Researcher: The target's only phenylalanine sits on a helix within the binding site. The protein is the F subunit of a bacterial vacuolar H+-transporting two-sector ATPase, and its partner is an 85-residue, three-helix minibinder.

Target sequence: MKVLVIGHPEAVLGFSLTGVRGQAASTAEEVNQALDDALASKETGIILVTQDVAGLIQPRMDDLKLHSTIPLVVEIPSPAGVSADQPSLGEIVLRAIGIKL

Starting binder: MSEKEERKIAKEKLEKIRRKLRDPRVEALMELADEYEDNEEDYREKFKEYGLEPYAENHFNSLKSAKDEYKSMEKAVAELLKELD

In silico complex, binder last:
Amino acid sequence: MKVLVIGHPEAVLGFSLTGVRGQAASTAEEVNQALDDALASKETGIILVTQDVAGLIQPRMDDLKLHSTIPLVVEIPSPAGVSADQPSLGEIVLRAIGIKL
Amino acid sequence: MSEKEERKIAKEKLEKIRRKLRDPRVEALMELADEYEDNEEDYREKFKEYGLEPYAENHFNSLKSAKDEYKSMEKAVAELLKELD
């Protein structure tokens, strides 16, 4: 199962030290390009996107997190920490199925 | 639309989500997070060696957070399906 992390260089380097490949990206254009490349390759099973760069393209991230199974797209905390304003995966799922709590 | 029809639609949507949560790629994510937990001290030494110690806590918490989120969602979906039966 191939895993790719997309994020700022510090996150990419940290993951590389622990055996996870990465693609550095710092702008919305770069994040979109990295996603496009990984989705087209068909070899990547899991894409990890750090929250700081995911926020640059949040509508696309929310769609991928909900609908993509191959690859699995996962938003993870960044080195700067987790923003309290971002919805959890569970919250996105509940909205998509129309159940209100 | 009747209440019975709404429950049936919601149940079908939840079952689809539950099948996604059981995908082998979700299991692989869980295993990766577990590997990081099992090897945390060794990996922290690498972070210290490369000058990345300030990022280490968030690095290890990132995969744990993703694992916990998926487990919480799997539990919530199972409970909702139980209530819709």

Modeller: All the structures and binding outcomes here are computed, and none is measured. Each step edits the running best and is compared with it.

Researcher: What does K46Y/Y70W do?

Modeller: The modelled interface deteriorates sharply. Binder Lys46, in helix 2, only grazes target Leu17, while binder Tyr70, in helix 3, rests against target Val74 and Leu89. The variant cannot be placed reliably. Tryptophan may be too bulky there, but neither edit is isolated.

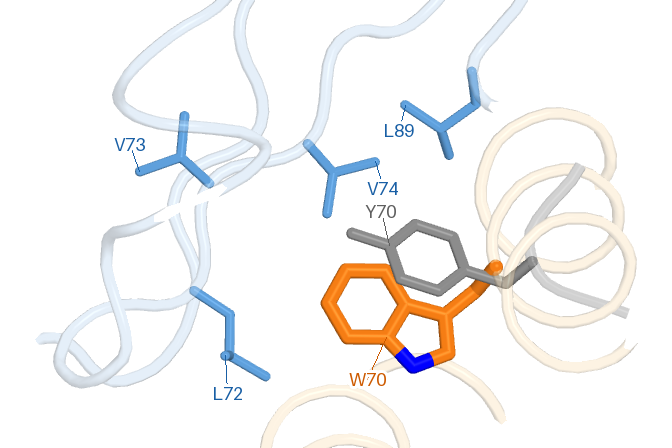
Y70W near target Leu72, Val73, Val74 and Leu89, with the old side chain gray, the new one orange and target residues blue. Dashes in these pictures mark polar contacts in a single prediction; some don't hold up in repeat predictions, and the text doesn't count them.

Researcher: And D23G, in the loop after helix 1?

Modeller: It is expected to enhance affinity greatly, and becomes the running best. Glycine gives up the aspartate's contact with target Thr69, which binder Lys20 now touches, and binder Tyr55 gains target Ala80. Glycine's flexibility, or the removal of a charge, may let the loop settle better.

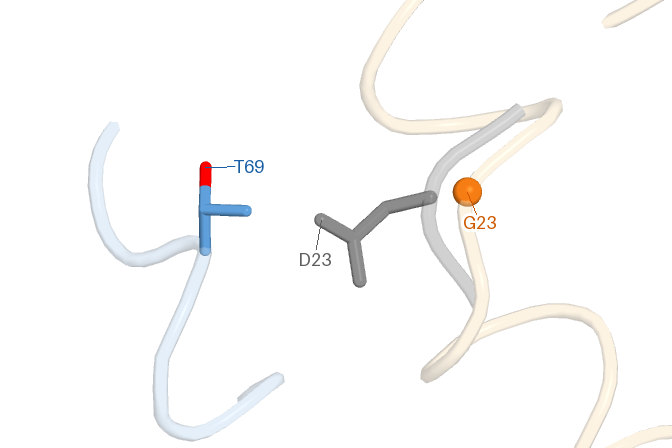
D23G beside target Thr69.

Researcher: What about K20Y, in helix 1?

Modeller: That variant is predicted to bind far more weakly. Binder Lys20 hydrogen-bonds to the backbone of target Lys65, Leu66 and Ser68; with tyrosine, no dependable binding arrangement emerges. Lysine's ammonium group can serve several carbonyls at once, which a tyrosine hydroxyl probably cannot match.

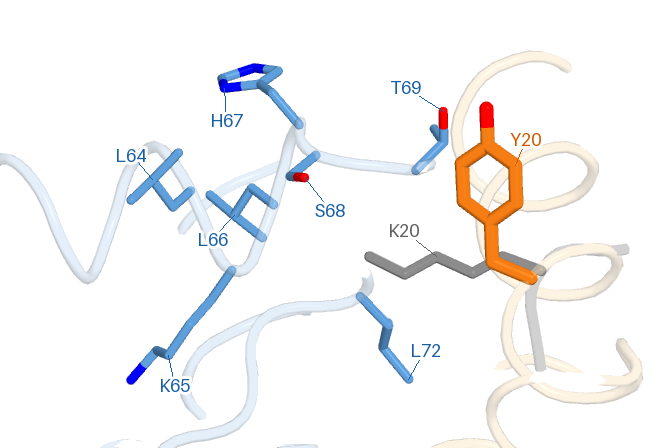
K20Y with target Lys65, Leu66, Ser68 and Thr69.

Researcher: How does L29V fare in helix 2?

Modeller: It underperforms in silico. The leucine lies against target Leu72 and Val74, whereas valine meets target Ile46 instead, and binder Lys20 loses target Thr69. Valine is still hydrophobic but seems too short to reach the same strand.

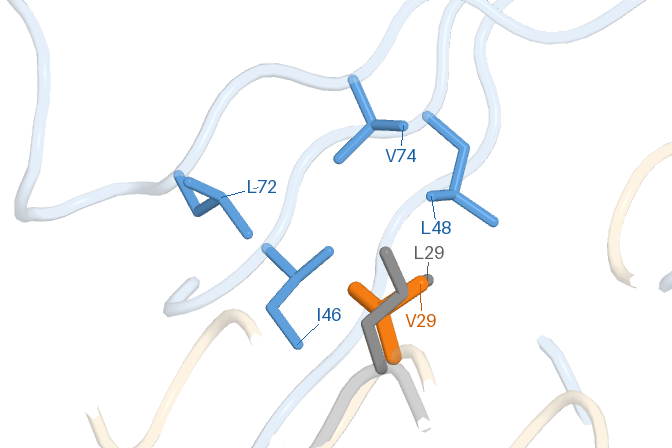
L29V among target Ile46, Leu48, Leu72 and Val74.

Researcher: And E69N, in helix 3?

Modeller: It is expected to reduce affinity. Binder Glu69 touches target Leu89 and hydrogen-bonds to its backbone, while asparagine holds no lasting contact. Binder Tyr70 gains target Leu72, but binder Lys13 loses its backbone bond to target Ala96. A long, negative side chain plausibly suits the start of this target helix, where backbone amides tend to be exposed.

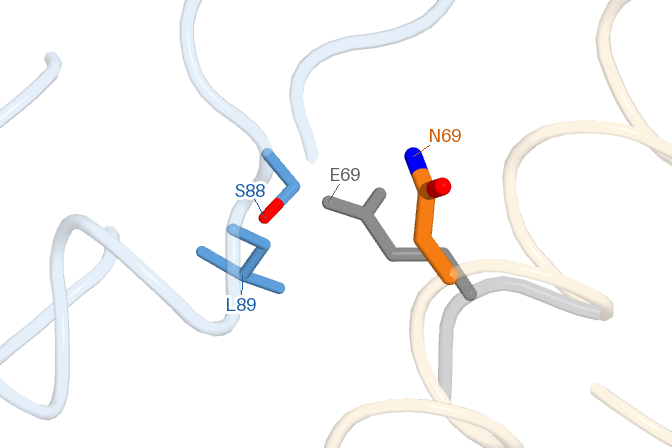
E69N beside target Ser88 and Leu89.

Researcher: What comes of L32I/Y43F, both in helix 2?

Modeller: The modelled interface deteriorates. Binder Leu32 sits against target Val3, whereas isoleucine only brushes target Val3 and Ile46. Either ring at binder position 43 touches target Thr18, and binder His59 gains target Pro79. Looser packing at 32 could be the cost, though the lost hydroxyl may also matter.

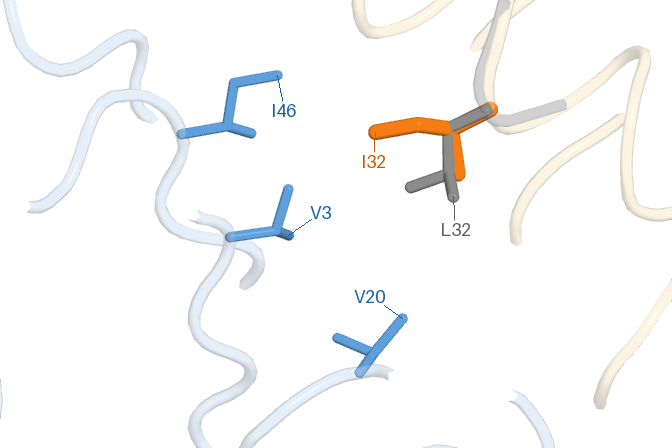
L32I with target Val3, Val20 and Ile46.

Researcher: And L14F/V26F, in helices 1 and 2?

Modeller: The pair underperforms badly in silico. Binder position 14 extends its contact from target Ile97 to Val93 and Leu94 as well. However, binder Phe26 merely skims target Leu72, where valine nestles, and binder Lys13 loses its bond to target Ala96. The larger rings may disturb the fit, though their effects cannot be separated.

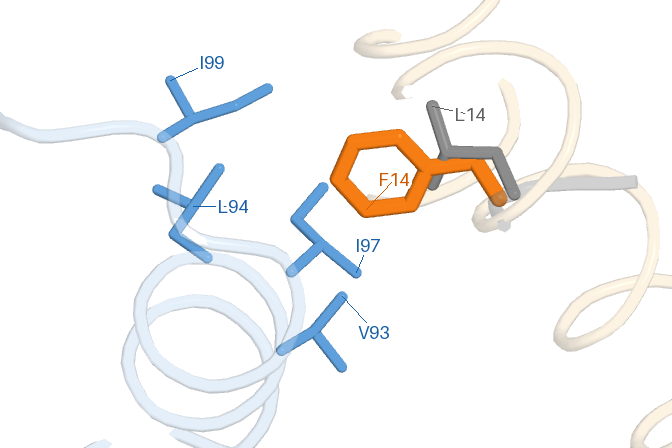
L14F near target Val93, Leu94, Ile97 and Ile99.

Researcher: What about Y36E/M73V, in helices 2 and 3?

Modeller: This design is predicted to bind more tightly, so both edits join D23G in the running best. Binder Glu36 keeps contact and a hydrogen bond with target Thr18, giving up the tyrosine's bond to that residue's backbone and its contact with target Phe15. Binder Val73 retains target Leu89 but drops Gly90. Meanwhile, binder Phe47 gains target Leu17, and binder His59 gains target Thr18. Smaller side chains may let neighbours approach, but the credit belongs to the pair.

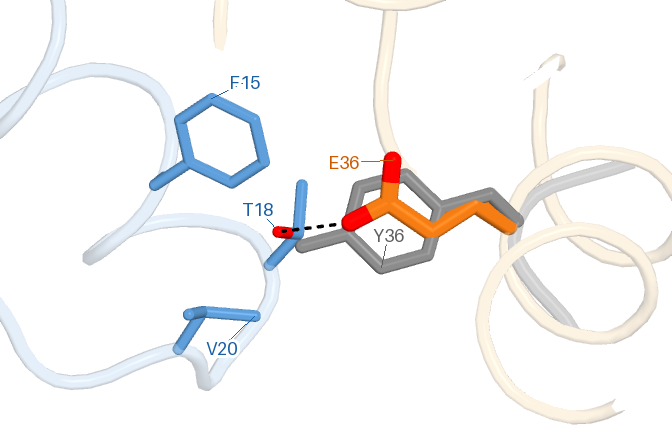
Y36E with target Phe15, Thr18 and Val20.

Researcher: How does K20V compare?

Modeller: It is expected to reduce affinity. Valine touches target Thr69, but its side chain cannot make lysine's hydrogen bonds to the backbone of target Lys65, Leu66 and Ser68. A nonpolar contact appears to be a poor substitute.

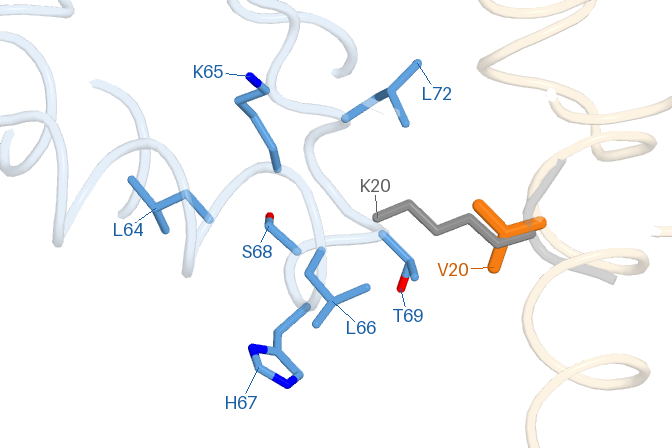
K20V near target Lys65, Leu66, Ser68 and Thr69.

Researcher: And S62V/E83K, both in helix 3?

Modeller: The modelled interface deteriorates severely. Binder Val62 keeps serine's contacts with target Ile76 and Pro77 and adds Phe15. Binder Lys83 loses glutamate's faint contact with target Leu101. Crowding or the charge reversal might contribute, but the contacts do not explain so large a drop.

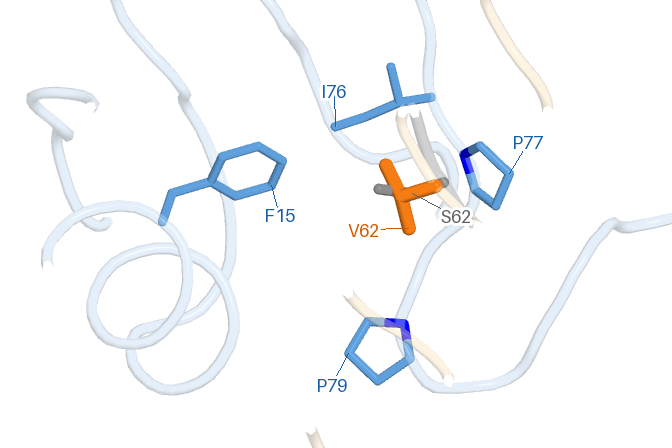
S62V among target Phe15, Ile76, Pro77 and Pro79.

Researcher: What does Y55K do in that helix?

Modeller: Predicted binding is essentially unchanged, and the edit is not kept. Tyrosine's contacts with target Glu10 and Pro79 give way to a salt bridge with Glu10. Nearby binder residues gain contacts, while binder Ser62 loses target Pro77, so the changes may cancel.

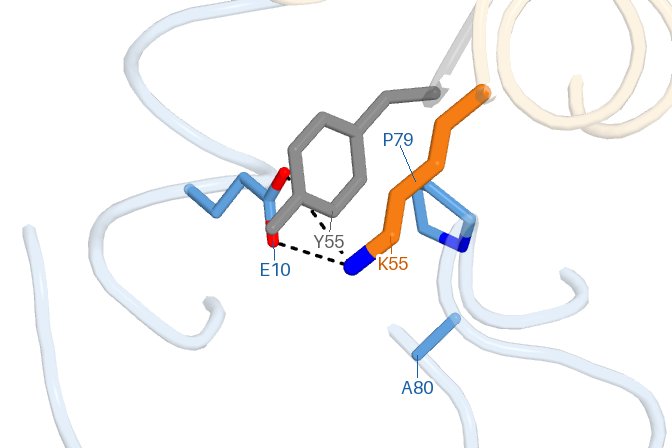
Y55K with target Glu10, Pro79 and Ala80.

Researcher: And S65D, further along?

Modeller: It performs about equally in silico, so serine stays. Both side chains touch target Pro77, suggesting that this spot tolerates a negative charge without benefiting from it.

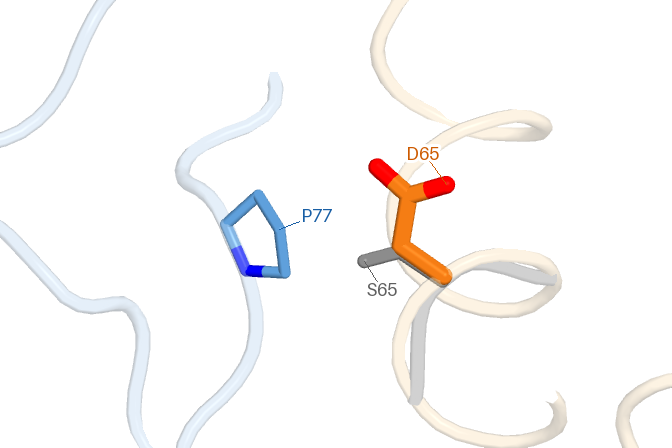
S65D beside target Pro77.

Researcher: What happens with L14Y?

Modeller: The variant is predicted to bind more weakly. Tyrosine keeps leucine's contact with target Ile97 and adds Ile99, while binder Leu63 gains target Leu48. Those gains do not explain the decline. Together with the earlier phenylalanine variant, it hints that an aromatic ring fits this aliphatic patch less well.

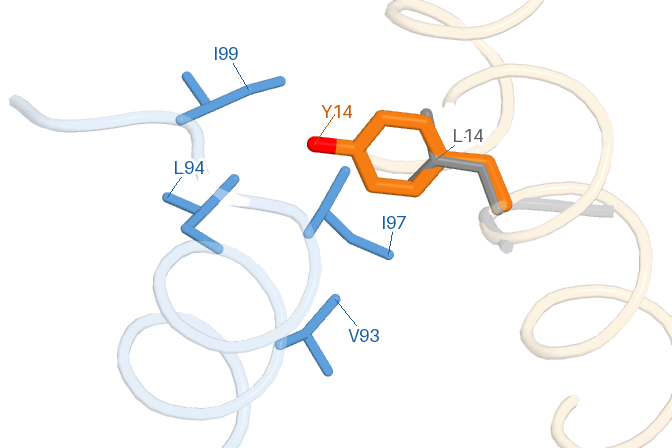
L14Y near target Val93, Leu94, Ile97 and Ile99.

Researcher: And E36F/E69D?

Modeller: That combination underperforms in silico. Binder Phe36 contacts target Phe15, Thr18 and Val20 but forfeits glutamate's hydrogen bond to Thr18. Binder Asp69 lets go of target Leu89, backbone bond included, although binder Tyr70 gains target Leu72. The resemblance to E69N suggests that reach matters at 69, but either edit could be responsible.

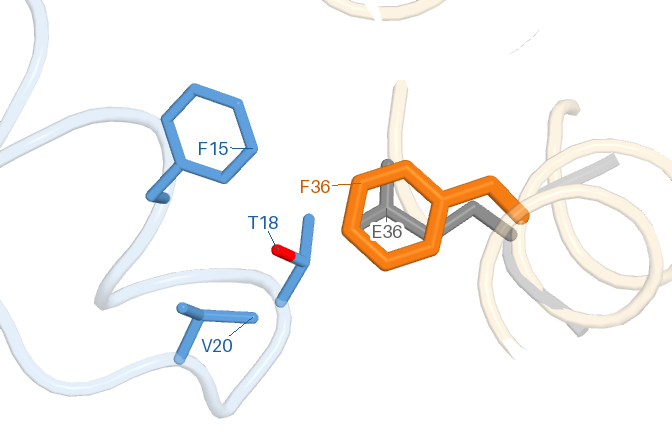
E36F with target Phe15, Thr18 and Val20.

Researcher: What about L29D/F47R, both in helix 2?

Modeller: They are expected to reduce affinity drastically. In the running best, binder Leu29 covers target Leu72 and Val74, and binder Phe47 lies over target Gly14 and Leu17. The variant's placement is too uncertain to assign contacts. Burying charges against these nonpolar surfaces is probably costly.

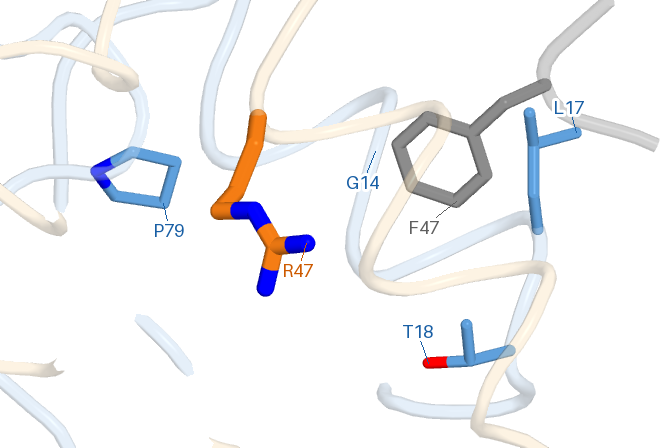
F47R, overlaid on the earlier design's pose, with target Gly14, Leu17, Thr18 and Pro79.

Researcher: How does K20S/R25N fare?

Modeller: The modelled interface deteriorates greatly. Binder Ser20 loses lysine's backbone bonds and only grazes target Thr69. In helix 2, binder Asn25 keeps arginine's contacts with target Met1 and Leu72, drops Ile70, and hydrogen-bonds to the backbone of target Gly45 and Thr69. Binder His59 also loses target Thr18. The missing lysine is a likely contributor, given the other edits at 20.

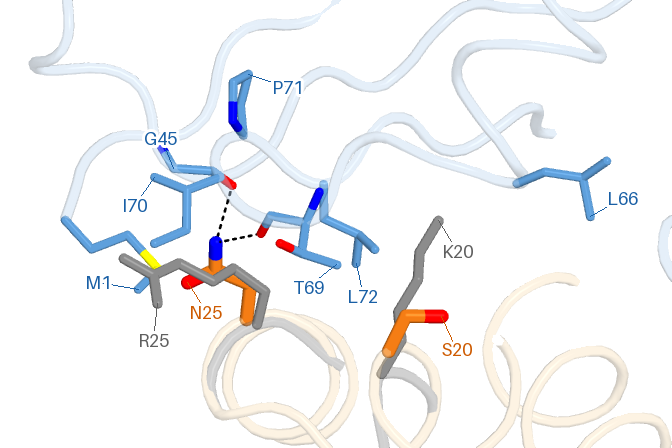
K20S/R25N near target Met1, Gly45, Leu66, Thr69, Ile70 and Leu72.

Researcher: And L29A/L52V?

Modeller: This variant is predicted to bind much more weakly. It shortens binder Leu29, which meets target Leu72 and Val74, and binder Leu52, in helix 3, which meets target Leu13. No trustworthy complex emerges. Both edits may leave hydrophobic gaps, consistent with L29V.

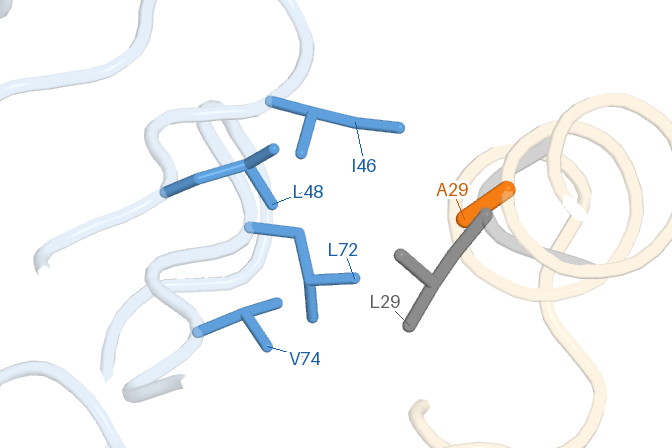
L29A, overlaid on the earlier design's pose, with target Ile46, Leu48, Leu72 and Val74.

Researcher: Which design is best overall?

Modeller: The one carrying D23G/Y36E/M73V, which far outperforms the start in silico and has a confidently predicted interface.

Its sequence: MSEKEERKIAKEKLEKIRRKLRGPRVEALMELADEEEDNEEDYREKFKEYGLEPYAENHFNSLKSAKDEYKSVEKAVAELLKELD

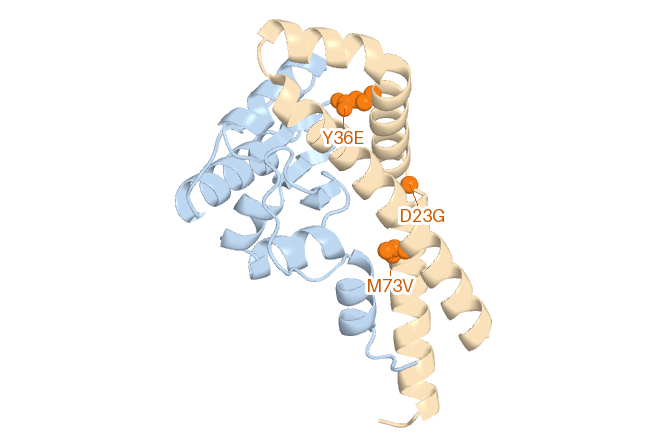
The final complex, with the target pale blue, the binder pale orange and the side chains that differ from the start as orange spheres.

Researcher: What does this target want from a binder?

Modeller: The predictions favor hydrophobic packing flanked by long polar side chains that reach the target's backbone. Single edits give the clearest support to binder Lys20, bonding to target Lys65, Leu66 and Ser68; binder Glu69, bonding to target Leu89; binder Leu29, against target Leu72 and Val74; and binder Leu14, against target Ile97. They also favor glycine at binder loop position 23.

Paired edits support binder Glu36, at target Thr18, together with binder Val73. Less directly, they argue for keeping binder Val26, Leu32, Phe47, Leu52, Ser62 and Tyr70. Binder positions 55 and 65 accept the charged residues tried.

The predictions discourage replacing binder Lys20, shortening its positions 29 or 69, putting charges against nonpolar patches, and adding aromatic bulk where an aliphatic side chain already fits. Extra contacts alone do not ensure tighter predicted binding.